Interviewer: The target is a BrnT family toxin from the Patescibacteria group: MQGLPFDISKVEGFEWDKGNLGKNEVKHGVIKDESEQVFLNRPLWIFDDEVHSKSEKRYGALGRTNKGRKLTAFFTVRKNRIRIISIRDQSKKDKKIYQKKEVKQNEKN

The starting nanobody, numbered sequentially along its chain, is: DVQLQASGGGSVQAGGSLRLSCVASQNIYNAIQVGWYRQVPGSQRERVALIFLKKLEYAGSVEGRFTISRDNAKNSIYLQMNNLKPEDSAVYYCRADNNFAYWGQGTQVTVSS

Where does it sit?

Designer: CDR1 and CDR2 cover a largely hydrophobic patch including target I8, F14, F39 and L40. CDR3 runs along target R42 to I46 and reaches K104 and K108. All structures and binding outcomes here are computed from models, not measured.

Interviewer: Each round tests swaps on the parent sequence, the best design so far. What does Y29V/F100W do?

Designer: Predicted binding is weaker. In CDR1, valine only grazes target S9, where tyrosine rested. In CDR3, tryptophan still meets target K104 and K108 but leaves W45 for P43, K101 and Q105. Binder Q26 also loses its hydrogen bond to target M1. Either swap could be responsible.

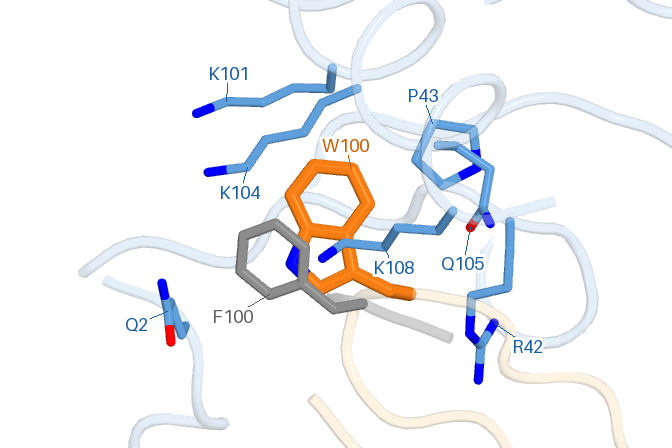
F100W near target P43, K101, K104, Q105 and K108, with the old side chain gray, the new one orange and target residues blue. Only one of the repeated predictions is pictured each time, with dashes for its possible hydrogen bonds; a bond that most other predictions lack is treated as absent in the text.

Interviewer: And N27Y/F52W?

Designer: It ranks far worse, with no reliable placement on the target. Binder N27 only skims target M1, while F52 in CDR2 lies against target F14, F39 and L40. Both swaps add bulk, but there are no new contacts to show which matters.

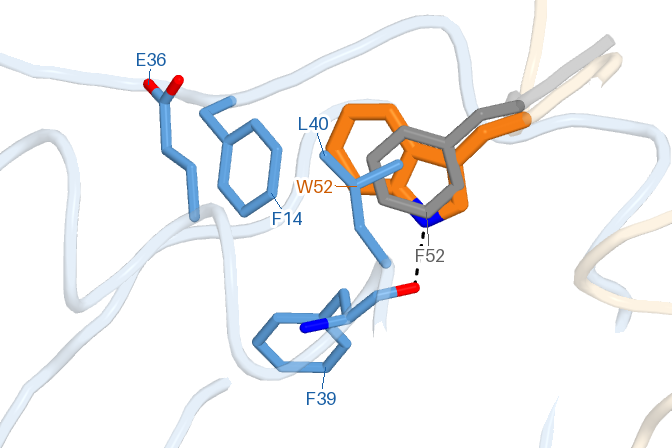
F52W beside target F14, E36, F39 and L40.

Interviewer: What about I32R/A96I?

Designer: The predicted effect is strongly negative, and the binding mode is unresolved. Binder I32 nestles among target L4, I8 and L44, probably a poor home for a charge. Enlarging A96, a CDR3 residue hardly reaching target M1, may contribute too.

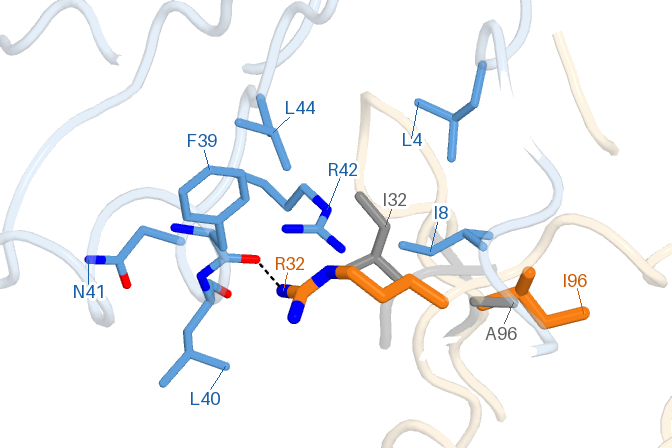
I32R/A96I with target L4, I8, R42 and L44.

Interviewer: Next is Y29F/Y102F.

Designer: That is a much poorer predicted binder, with no dependable model. The tyrosines lie against target S9 and M1 respectively, and each loses only a hydroxyl. Their contacts don't explain so large a drop.

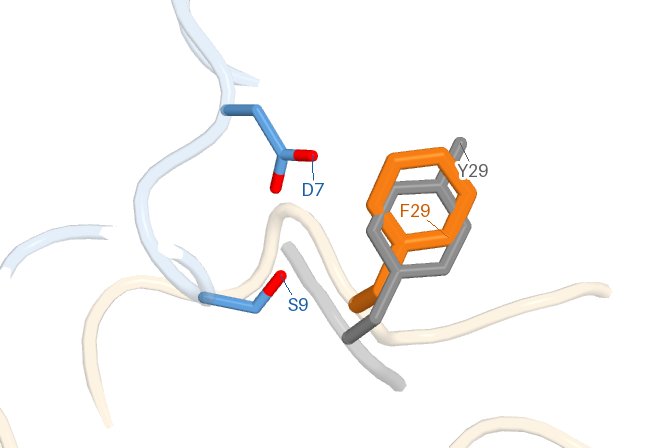
Y29F near target D7 and S9.

Interviewer: How does Q26G/L50Q fare?

Designer: It is predicted to destabilize the complex greatly, leaving its geometry uncertain. Glycine lacks the side chain that bonds to the backbone of target M1, and glutamine puts a polar group where CDR2 meets target L40. Either might be costly.

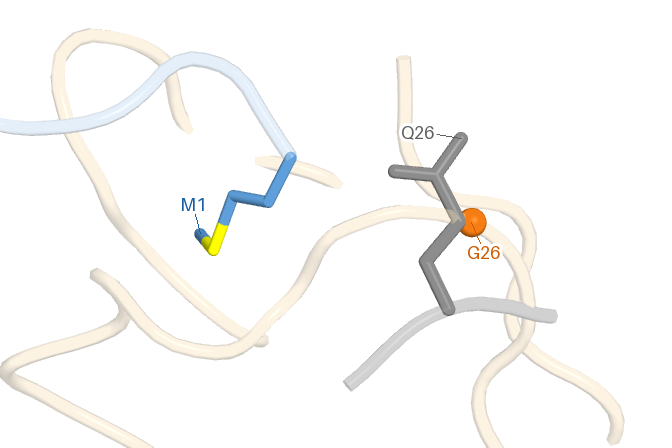
Q26G near target M1, with the variant laid onto the earlier design's pose.

Interviewer: And Q26N/L53R?

Designer: Predicted binding is far weaker, without a trustworthy arrangement. Asparagine may be too short to reach target M1. Binder L53 sits against target I8, V11, G13 and F14, a nonpolar surface that probably suits arginine badly.

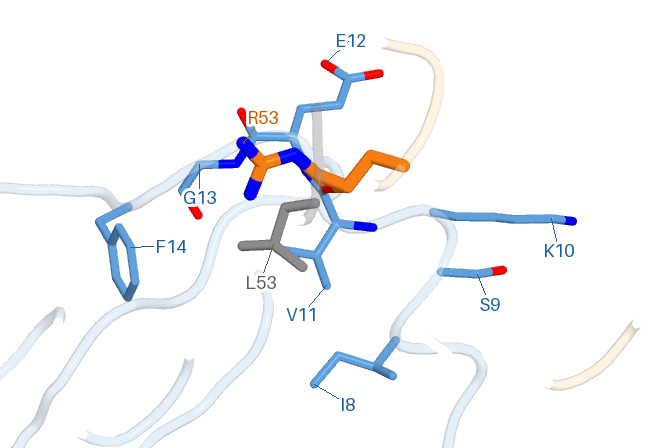
L53R beside target I8, V11, G13 and F14.

Interviewer: What happens with F52W/F100P?

Designer: It ranks far worse and finds no clear position. Proline removes the ring lying on target W45, K104 and K108 and constrains the CDR3 backbone. Tryptophan again enlarges the residue facing target F39 and L40, but it hasn't been tested alone.

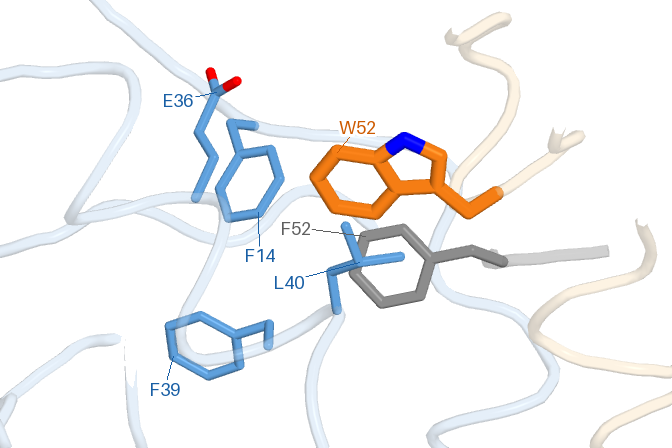
F52W with target F14, E36, F39 and L40.

Interviewer: Then Y29S/I32L, both in CDR1?

Designer: This is a better predicted binder and becomes the parent sequence. Serine only brushes target I8 and S9. Leucine keeps I32's hydrophobic contact with target I8 and L44, though not L4. Binder Q33 gains contact with target R42, while N98 loses its backbone bond there and F100 leaves target K108. Leucine's shape may fit better, but the swaps share the credit.

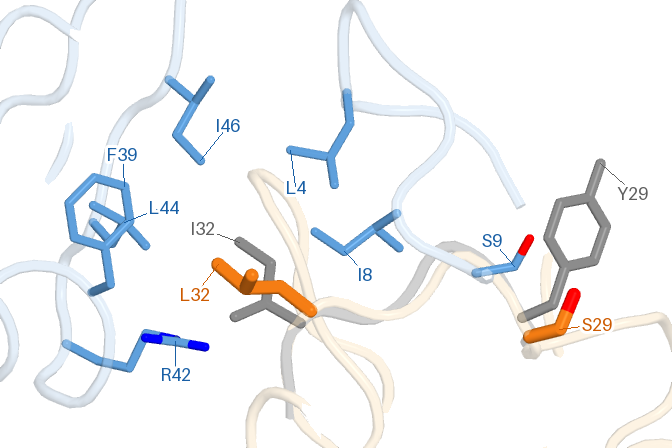
Y29S/I32L near target L4, I8, S9 and L44.

Interviewer: From there, S29F/F52L?

Designer: The predicted effect is strongly negative, with no credible complex. Leucine may cover target F14, F39 and L40 less well than an aromatic ring. However, phenylalanine at binder position 29, by target S9, also accompanied an earlier large drop.

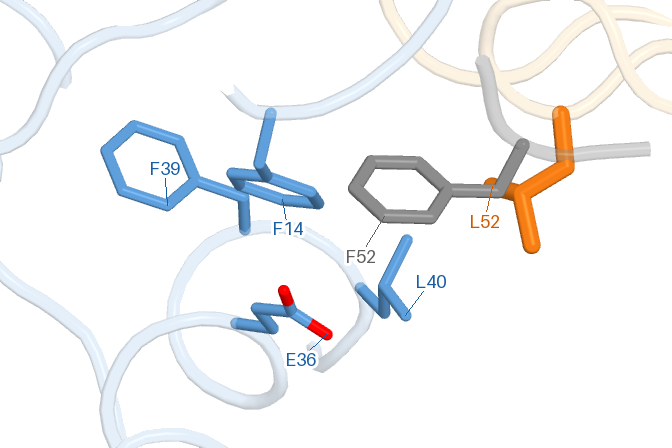
F52L beside target F14, E36, F39 and L40.

Interviewer: What about E57Y/F100E?

Designer: Predicted binding is stronger, so both swaps enter the parent sequence. In CDR2, tyrosine settles against target L40, which glutamate scarcely reached. In CDR3, glutamate trades the ring's contact with target W45 for a salt bridge to K104. Each suits its new neighbor, although binder N30 and L53 both let go of target I8.

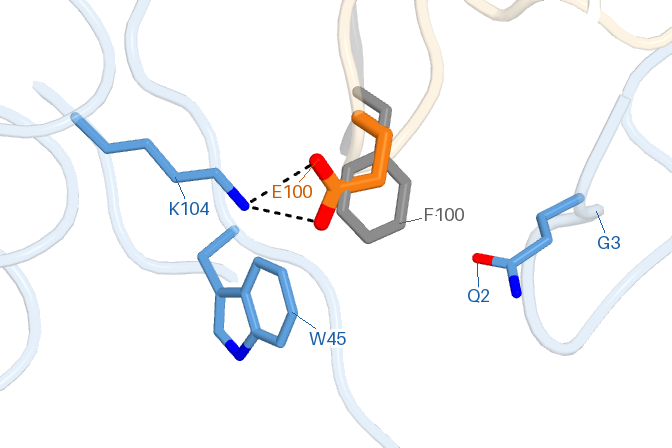
F100E near target W45 and K104.

Interviewer: And F52D/R95S?

Designer: It ranks far worse, and no placement is convincing. Serine removes a CDR3 positive charge near target R42, which might seem helpful. But aspartate replaces the ring against target F14, F39 and L40 with a charge, plausibly the greater cost.

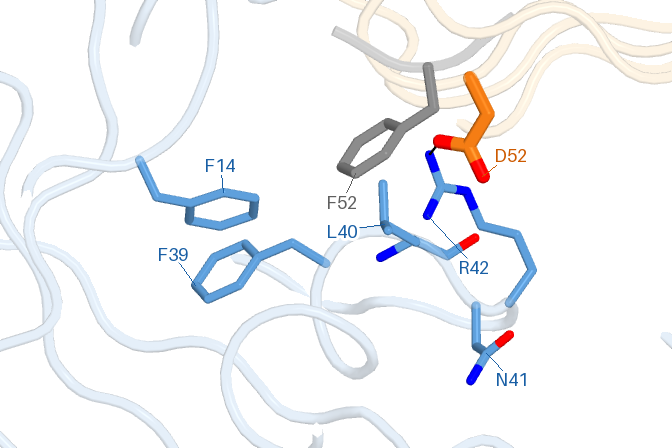
F52D with target F14, F39 and L40.

Interviewer: S29Y/E100F restores two starting residues. What follows?

Designer: Predicted binding is essentially unchanged, and the parent sequence stays. Tyrosine, like serine, only skims target I8 and S9. Phenylalanine gives up the bridge to target K104 and regains W45, while binder R47 and N99 add hydrogen bonds to target L40 and Q105. This suggests that I32L and E57Y, both still present, together supply most of the gain so far.

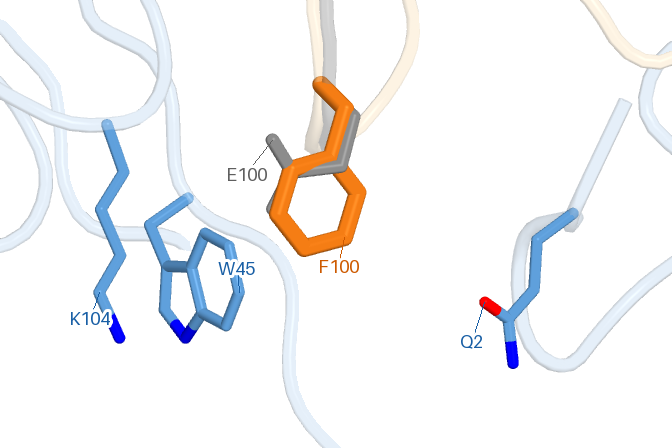
E100F near target W45 and K104.

Interviewer: How about S29G/L53G?

Designer: It is a far poorer predicted binder. Position 29 stays marginal, but glycine at 53 gives up leucine's packing against target V11, G13 and F14. New backbone hydrogen bonds to target F39 and L40 don't compensate. The uncovered surface is the likelier cause, though glycines may also loosen both loops.

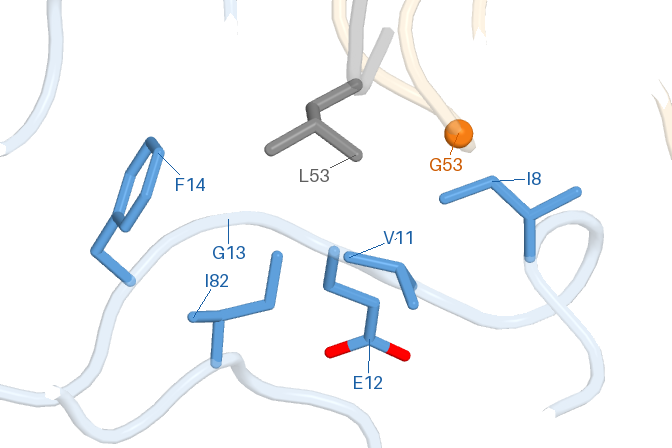
L53G beside target V11, G13 and F14.

Interviewer: Next comes F52W/L53I in CDR2.

Designer: It is predicted to stabilize the complex and becomes the parent sequence. Tryptophan keeps target F14, F39 and L40 and adds E36. Isoleucine keeps target G13 and F14, exchanging V11 for F39 and I82. Binder K55 now meets target F14 and forms a salt bridge with E36. So tryptophan can fit here, and its earlier losses may reflect the accompanying swaps or the different parent.

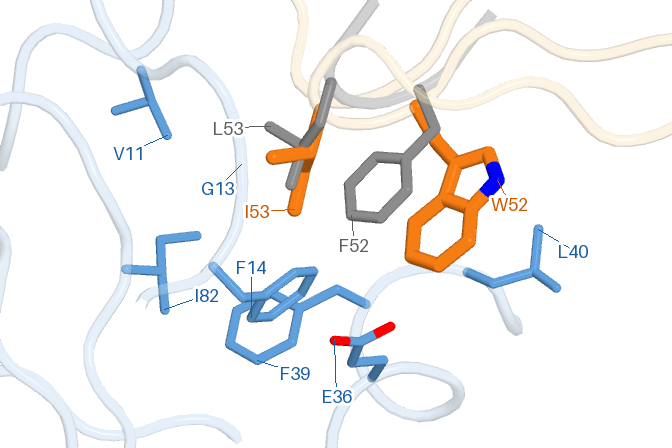
F52W/L53I with target F14, E36, F39, L40 and I82.

Interviewer: And N27V/N99F?

Designer: Predicted binding is much weaker, with the docking left uncertain. In CDR3, N99 lies against target W45 and I46 and hydrogen-bonds to the I46 backbone, which a phenylalanine side chain cannot do. Binder N27 hardly meets target M1, yet both variants replacing it do badly, so it may support its loop.

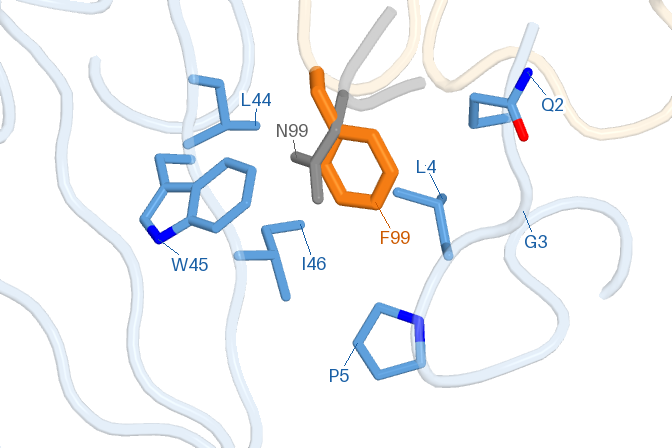
N99F near target L44, W45 and I46.

Interviewer: What does W52F/D97Y do?

Designer: It ranks worse. Phenylalanine loses tryptophan's contact with target E36. In CDR3, tyrosine gives up aspartate's salt bridge to target R42, instead contacting L44 and bonding to its backbone. Binder Q33 also shifts its hydrogen bond from target L40 to F39. Either swap could account for the decline.

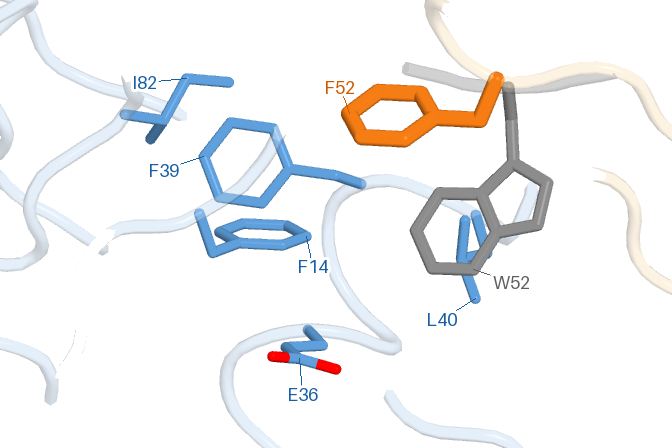
W52F beside target F14, E36, F39 and L40.

Interviewer: Which design is best overall?

Designer: The one carrying Y29S/I32L/F52W/L53I/E57Y/F100E. It ranks far better than the start, and its predicted interface is confident: DVQLQASGGGSVQAGGSLRLSCVASQNISNALQVGWYRQVPGSQRERVALIWIKKLYYAGSVEGRFTISRDNAKNSIYLQMNNLKPEDSAVYYCRADNNEAYWGQGTQVTVSS

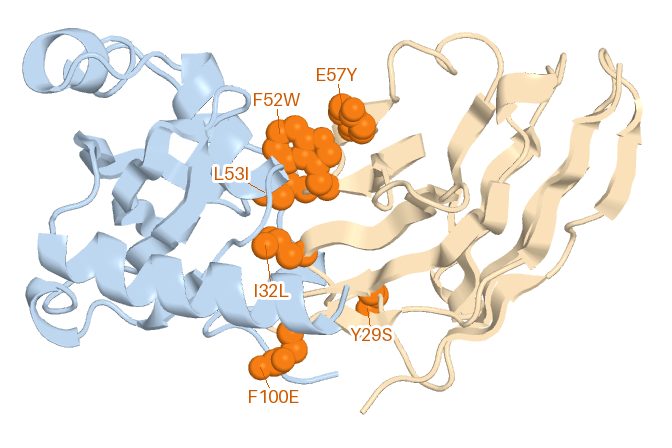
The final complex, with the target pale blue, the binder pale orange and side chains differing from the start as orange spheres.

Interviewer: What does this target want from a binder?

Designer: The predictions favor hydrophobic coverage: leucine at binder position 32 against target I8 and L44, a large aromatic at 52 and a branched nonpolar residue at 53 over target F14 and F39, and tyrosine at 57 on target L40. Around that core, they favor keeping binder Q26, Q33 and N99 for hydrogen bonds to the target backbone, and pairing binder D97 with target R42 and binder K55 with target E36. Position 29 accommodates serine or tyrosine, and 100 glutamate or phenylalanine.

They disfavor charges at binder positions 32, 52 and 53, small side chains at 52 and 53, and proline at 100. Because every swap comes paired with another, these individual preferences remain inferences.